Editing a minibinder against a bacterial universal stress protein

The target was a bacterial universal stress protein: MYRHILVPTDGTSLSASAVKEAVSLAKTVGAMVTVLTVVHRLPTLGLGPSYPYADEFSRRAHADAERRLTEAEQEAKRGGVPCEVVKVEDRQPYEAIIETAGARGCDLIVMASHGRRGLSALVIGSETMKVLTHSKVPVLIYR

The starting binder was: MSKEEAIEEALDYADEYAEILKGKIISTRYEKKGKTHIVYIEVQVGKRILEFAYIADEDDDDPEFALVKLYELNN

Predicted complex (target, then binder):
């Protein structure tokens, strides 16, 4: 049975629900959970002196990521499930997911079917599809 | 990739940045140059407008998304 579940979160309610379900599954099978979130920097192209704004964006993005990870840790604690958190910077989400699963020895990925725009609802999001394409371990899609 | 798919993906990228910035997406504009889809998205943050470009080549799995312009309203 599974021993180490990776669950990415992007701050959406669907991904938060996926964390809750991953914790519930981990409790049932006696697994631990790693919660992953990706922090993006403010990418610029040909832009002039807006450097101070980039710093403000970075601070807000990191604060938001820390909130997501803290909430997930608390969910795991309520479930009595061992939990690690990982914050990855400046990576495409699917790359971060695949790399983290390998580096942490995860044997299952539990993830939301889509991100923020998934109101066409029956369609798998592009990052989720890339995970499915590249994963070396089973992927459980929460929808 | 269709025009509608490019716009939808660009908006998906932009939503995260708008949320972090406490801003609002106020416009989109699409153009295609050869095999390249370009979507410009404006996000209003207070009195400032941040314009992002989503750039996807039909032959490339990795689109580019970047802030390309910043200016103030009412000037």
């Amino acid at each position: 049975m599974y021993r180490h579940i990776l669950v990415p979160t992007d701050g959406t309610s669907l991904s938060a629900s996926a964390v809750k379900e991953a914790v519930s599954l981990a409790k049932t099978v006696g697994a631990m959970v790693t919660v992953l979130t990706v922090v993006h920097r403010l990418p610029t192209l040909g832009l002039g002196p807006s450097y101070p704004y980039a710093d403000e964006f970075s601070r807000r993005a990191h604060a938001d990521a820390e909130r997501r990870l803290t909430e997930a840790e608390q969910e795991a604690k309520r479930g009595g499930v061992p939990c690690e958190v990982v914050k990855v910077e400046d990576r495409q989400p699917y790359e971060a997911i695949i790399e983290t699963a390998g580096a942490r020895g995860c044997d299952l990925i539990v993830m939301a079917s889509h991100g923020r725009r998934g109101l066409s609802a029956l369609v798998i999001g592009s990052e989720t599809m890339k995970v499915l394409t590249h994963s070396k371990v089973p992927v459980l899609i929460y929808r | 990739m269709s025009k509608e798919e490019a716009i939808e993906e660009a908006l998906d990228y932009a939503d995260e940045y708008a949320e972090i910035l406490k801003g609002k997406i106020i416009s989109t504009r699409y153009e295609k140059k050869g095999k390249t889809h370009i979507v410009y998205i404006e996000v209003q943050v207070g009195k400032r407008i941040l314009e992002f470009a989503y750039i996807a080549d039909e032959d490339d799995d990795d689109p580019e998304f970047a802030l390309v312009k910043l200016y103030e309203l009412n000037n």

All structures and effects on binding were computed predictions, not measurements.

1. Y17->L/I20->V likely made the binder looser than the reference, the best design so far and initially the starting one. In the binder's first helix, Y17 had rested against target H40, L42, P43 and F57 and hydrogen-bonded to the R41 backbone, while I20 met target F57, R60 and A61. The mutant could not be placed reliably, perhaps because the smaller side chains left this surface poorly filled.

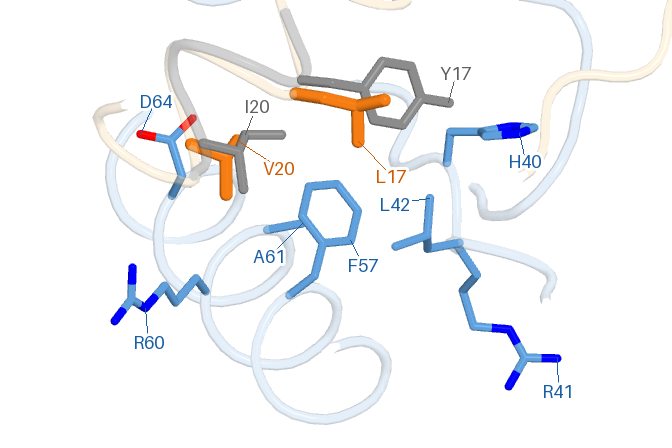
Y17->L/I20->V near target H40, R41, L42, F57 and R60, with old side chains gray, new ones orange and target residues blue. Here and below, any dashes link polar atoms that lie close in one sampled model; the text goes by what most predictions agree on, which may be fewer bonds.

2. For V45->I/D61->N, the predicted outcome was binding on par with the reference, so neither edit was kept. Binder residue 45, in the second strand, only grazed target Y53 either way. Binder loop residue 61 still hydrogen-bonded to target K130 through its own backbone, an interaction that needs no particular side chain.

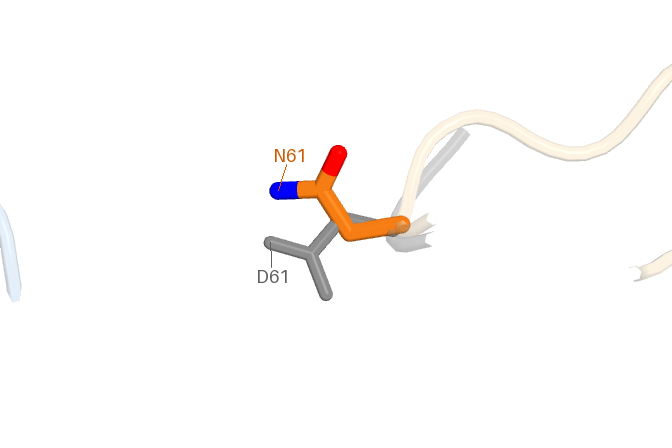
D61->N, with no target residue near enough to be drawn.

3. E9->S/L21->W/K69->Y produced far looser predicted binding than the reference. Binder L21 had leaned on target F57, its backbone bonded to target R60, whereas binder E9 and K69 merely brushed target S126 and L47. Crowding by the bulky tryptophan was one possible cause, but no dependable complex emerged to confirm it.

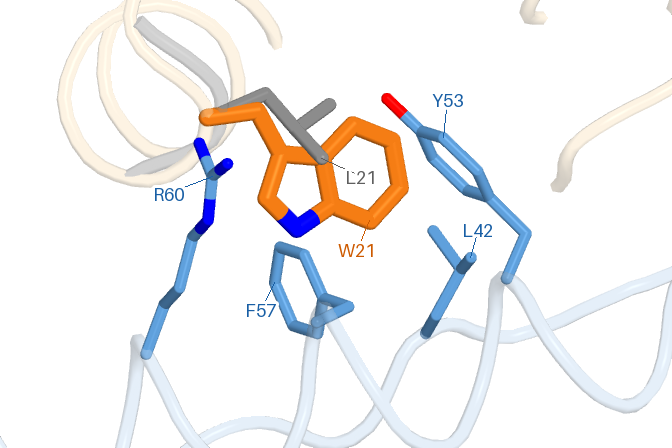
L21->W laid onto the reference's pose, with target L42, Y53, F57 and R60.

4. The I20->L/K69->R mutant showed essentially unchanged predicted binding and was not adopted. Binder L20 covered target F57, R60 and A61 as isoleucine had, adding a hydrogen bond from its backbone to R60, and binder residue 69 still hardly reached target L47. The patch apparently accepted another hydrophobic side chain of the same size.

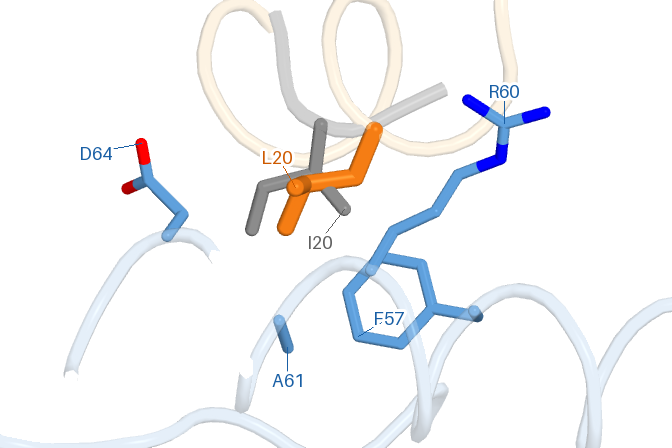
I20->L beside target F57, R60, A61 and D64.

5. With E16->W/Y17->L applied, binding was predicted to be reduced. Binder E16 had formed a salt bridge with target R68 and lain against target R116. Tryptophan could not supply that charge, and leucine lacked the ring and hydroxyl of binder Y17. Either loss could have mattered, since the mutant's position on the target was uncertain.

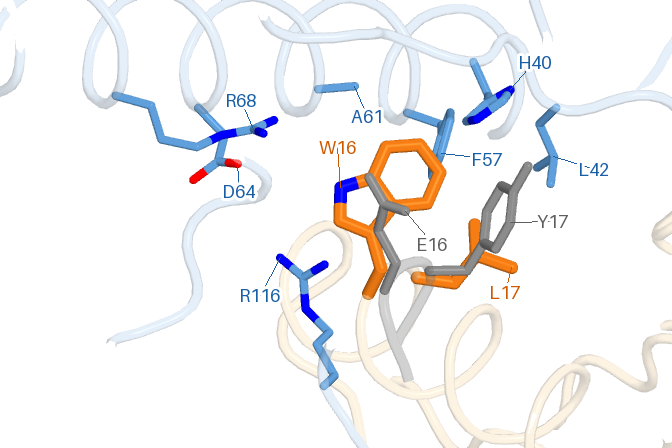
E16->W/Y17->L with target H40, L42, F57, R68 and R116.

6. Predicted binding improved after E19->R/D61->E, and this mutant became the reference. Binder residue 19 exchanged a salt bridge with target R116 for one with target D64, although the arginine sat near the like charges of target R68 and R116. Binder E61 kept its backbone bond to target K130, and its longer side chain lay along K130 and hydrogen-bonded to target H134. Binder D62 also paired with K130. The new polar contacts plausibly outweighed the repulsion, though neither edit was tested alone.

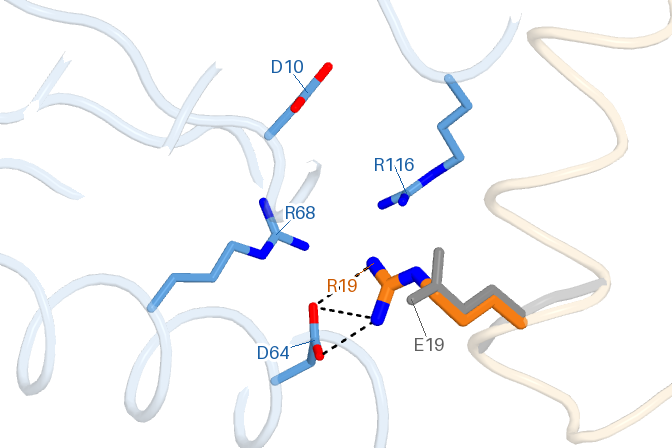
E19->R among target D10, D64, R68 and R116.

7. E16->L/R19->E/L21->P was predicted to make the binder far looser than the new reference. The edits removed the charges that had paired binder E16 with target R68 and R116, and binder R19 with target D64. Proline, lacking a backbone amide hydrogen, may also have disturbed the binder's helix beside target F57. No trustworthy placement was found.

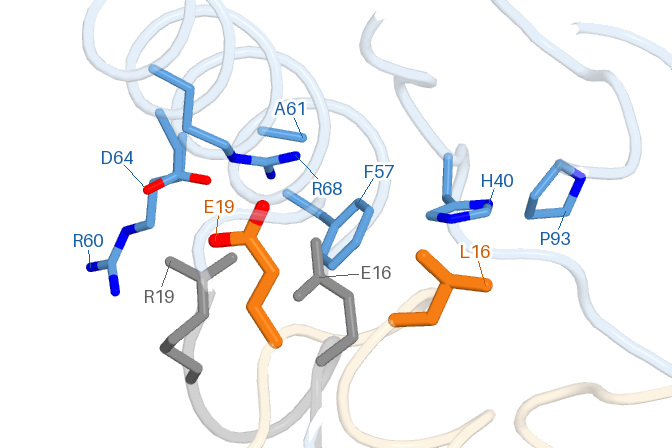
R19->E/E16->L laid onto the reference's pose, with target H40, F57, D64 and R68.

8. For L11->R/D15->A/L50->F, the prediction was a looser binder. Binder L11 had touched target R117, and binder D15 had salt-bridged to it while contacting target R116. Neither replacement held a lasting contact, and binder E16 lost its salt bridges too. Binder F50, in the third strand, only skimmed target Y53, seemingly too little to offset releasing the target's arginines.

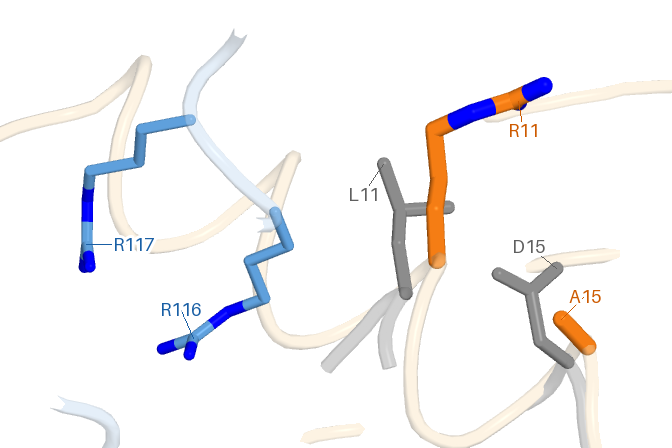
D15->A/L11->R beside target R116 and R117.

9. The E16->Y/L21->F/A66->Y mutant showed better predicted binding and became the reference. Binder residue 16 gave up its salt bridges to lie against target H40 and F57 and hydrogen-bond to the H40 backbone. Binder F21 kept target F57 and added L42 and E56, though its backbone bond to target R60 disappeared. In the binder's fourth strand, Y66 extended the contact with target P43 and T44 to L45. Together, the rings probably buried more of this largely nonpolar surface.

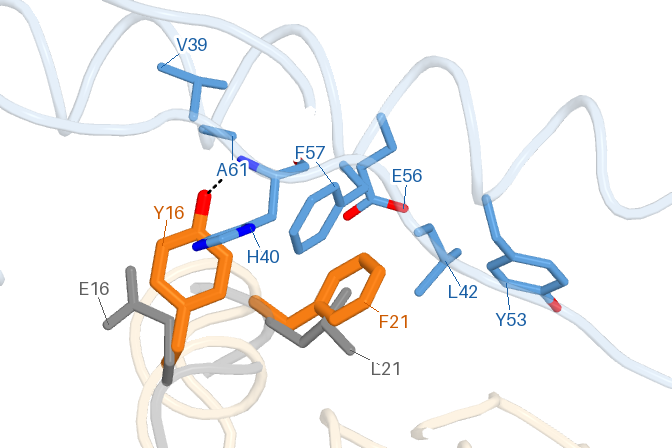
E16->Y/L21->F with target H40, L42, Y53, E56 and F57.

10. With D12->E/Y16->V applied, binding was expected to weaken. Binder D12 had hydrogen-bonded to the backbone of target R116, whereas the longer glutamate made only glancing contacts nearby. Binder V16 still touched target H40 but lost the hydrogen bond and target F57. Side-chain reach appeared to matter, even where charge was preserved.

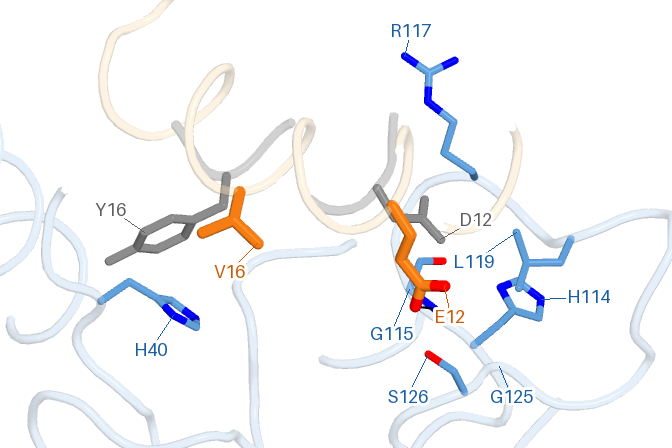
Y16->V/D12->E with target H40, H114, G115, G125 and S126.

11. Predicted binding deteriorated sharply after Y16->F/I20->K. Phenylalanine lacked the hydroxyl that binder Y16 could offer the target H40 backbone. Lysine put a positive charge where binder I20 had nestled among target F57, R60, A61 and D64. Burying that charge near R60 may have been costly, but the modelled complex was too uncertain to tell.

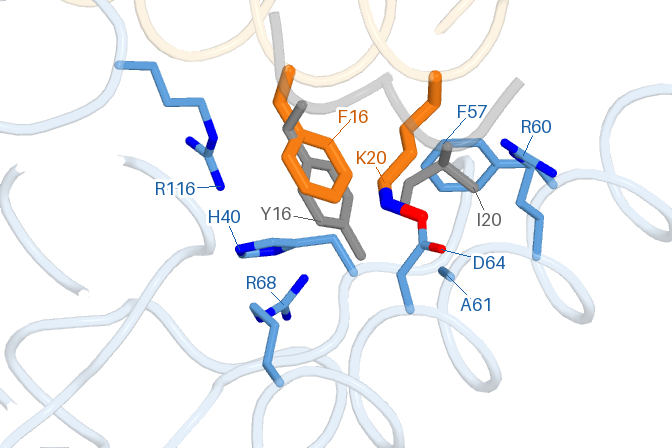
I20->K/Y16->F with target H40, F57, R60, A61 and D64.

12. I20->Y/D62->E made the binder far looser in the predictions. Binder Y20 retained isoleucine's partners and even hydrogen-bonded to target D64, but binder R19 lost its salt bridge there, and binder E9 and D12 lost hydrogen bonds. The large ring may have shifted the helix. Meanwhile, binder residue 62 left target K130 for target Q92, coming near the like charge of target E95.

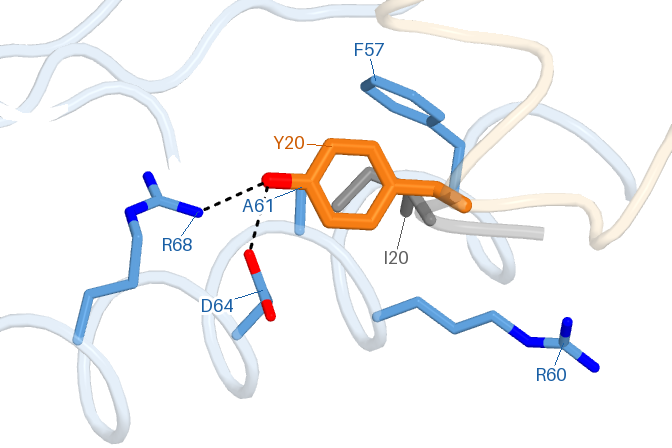
I20->Y beside target F57, R60, A61, D64 and R68.

13. For D12->Q/Y17->Q/V68->S, the computed outcome was looser binding. Binder Q17 kept only target F57, losing target L42, P43 and the bond to the R41 backbone, which suggested that a flexible amide was a poor substitute for the ring. Binder Q12 also lost the bond to the target R116 backbone, while binder residue 68 remained marginal near target L47.

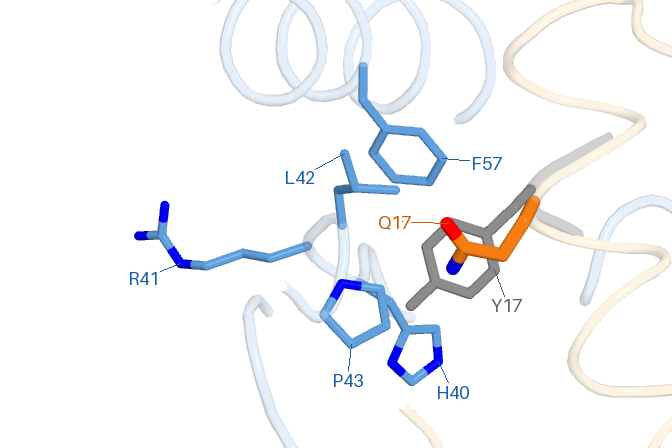
Y17->Q with target H40, R41, L42, P43 and F57.

14. The R19->K/I20->D/Y66->R mutant showed much poorer predicted binding. Binder R19 had bonded to target D64 and the D10 backbone, and lysine at least preserved its charge. Aspartate, however, brought an acid to binder I20's site beside target D64, and arginine replaced the ring covering target P43, T44 and L45. Charging these nonpolar contacts was a plausible cause, though no reliable arrangement was obtained.

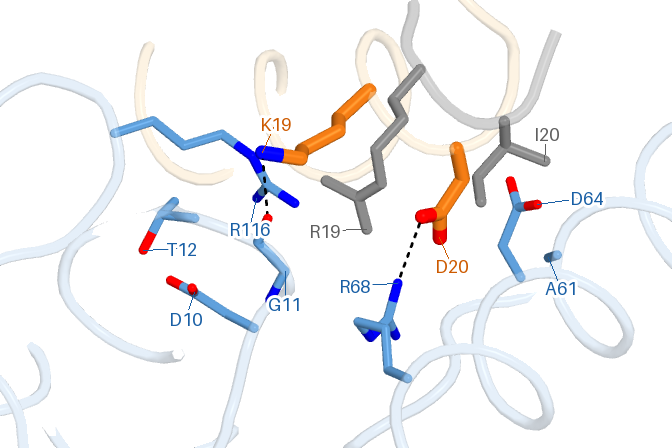
I20->D/R19->K with target D10, A61, D64, R68 and R116.

15. With Y16->R/R48->I applied, predicted binding was enhanced, and both edits were carried forward. Binder R16 stayed against target H40, trading tyrosine's hydrogen bond and target F57 contact for target P93 and a salt bridge with target E127. Its length and charge seemed suited to reaching that acid. In the binder's third strand, I48 kept target Y53 but gave up a salt bridge with target E56. Binder F52 and F65 also gained target P43, so the credit could not be assigned to one change.

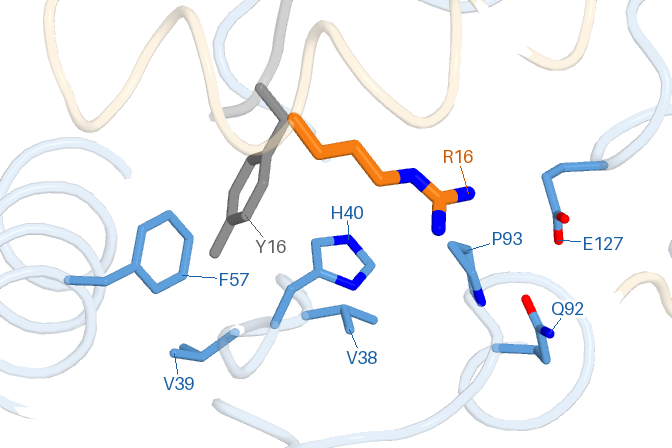
Y16->R with target H40, F57, Q92, P93 and E127.

16. Modelled binding deteriorated greatly after D12->H/I48->V. In the new reference, binder D12 only brushed target R117, and histidine made similarly faint contacts with that loop and with target S126 and E127. Binder V48 met target Y53 as isoleucine had. These contacts did not explain so large a drop.

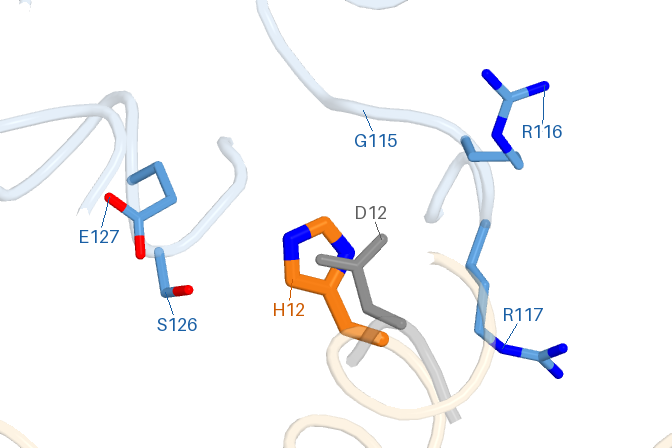
D12->H near target G115, R116, R117, S126 and E127.

17. E9->L/D12->E/Y66->K was predicted to leave the binder looser than the reference. The hydrogen bond to target S126 passed from binder residue 9 to E12, but binder D15 lost its salt bridge with target R116. Binder K66 abandoned target L45 and scarcely reached target P43, and neighbouring binder L67 lost target L42. Both the helix and the strand thus appeared less well seated.

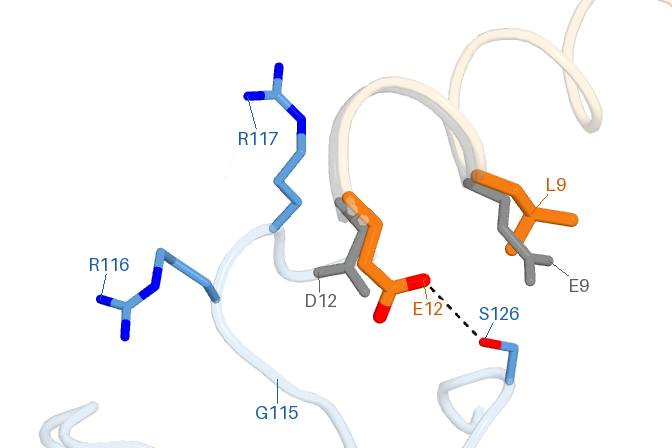
D12->E/E9->L near target G115, R116, R117 and S126.

18. For R16->T/L67->M, the prediction was a far looser binder. Binder T16 kept target H40 and hydrogen-bonded to target R116, but no longer reached target P93 or E127. Binder M67 preserved the backbone pairing with target P43 and contact with L42, yet lost target T44 and L47. Branched leucine may have fitted that loop better, although the lost salt bridge could equally have been responsible.

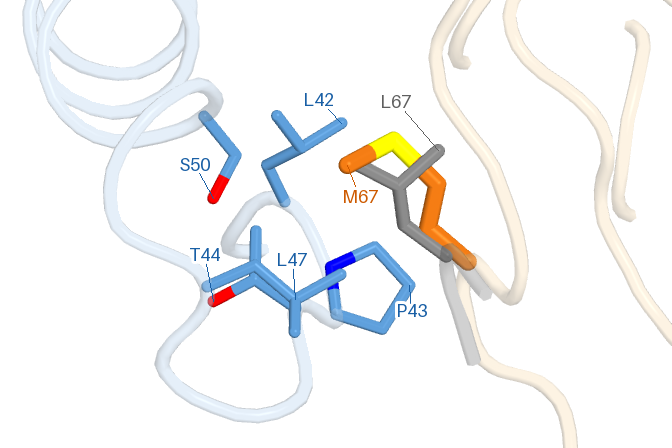
L67->M with target L42, P43, T44, L47 and S50.

The best design was mutant 15, predicted to bind far better than the start, from which it differed by E16->R/E19->R/L21->F/R48->I/D61->E/A66->Y: MSKEEAIEEALDYADRYARIFKGKIISTRYEKKGKTHIVYIEVQVGKIILEFAYIADEDDEDPEFYLVKLYELNN

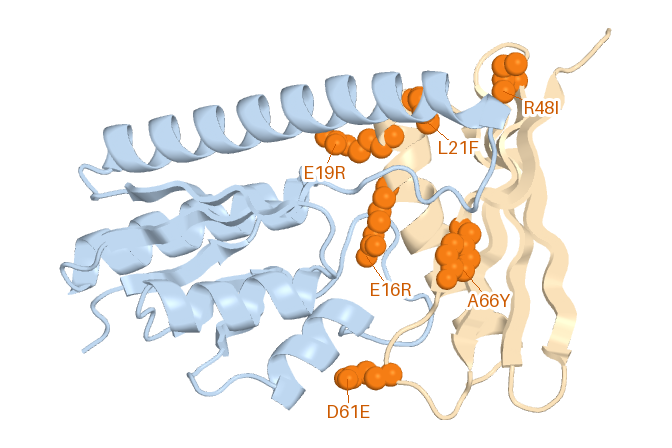
The whole final complex, with the target pale blue, the binder pale orange and side chains that differ from the start as orange spheres.

Because edits always came in groups, the preferences at single positions remained inferences. The predictions favored a nonpolar core over target L42, P43, Y53 and F57, built from the binder's tyrosine at 17, isoleucine or leucine at 20, phenylalanine at 21 and isoleucine at 48. Alongside it, they favored an aromatic ring at binder position 66 and leucine at 67, whose backbone paired with the target loop at P43.

Around that core, the predictions favored complementary charges with enough reach: binder arginines at 16 and 19 for target E127 and D64, aspartates at 15 and 62 for target R116 and K130, and glutamate at 61 for target H134. Tyrosine offered another workable arrangement at binder position 16. The binder changes to avoid were those found only in mutants predicted to bind worse, notably replacing Y17 or D12, putting a charge or large ring at 20, placing a short side chain at 16, and exchanging the ring at 66 for a basic residue.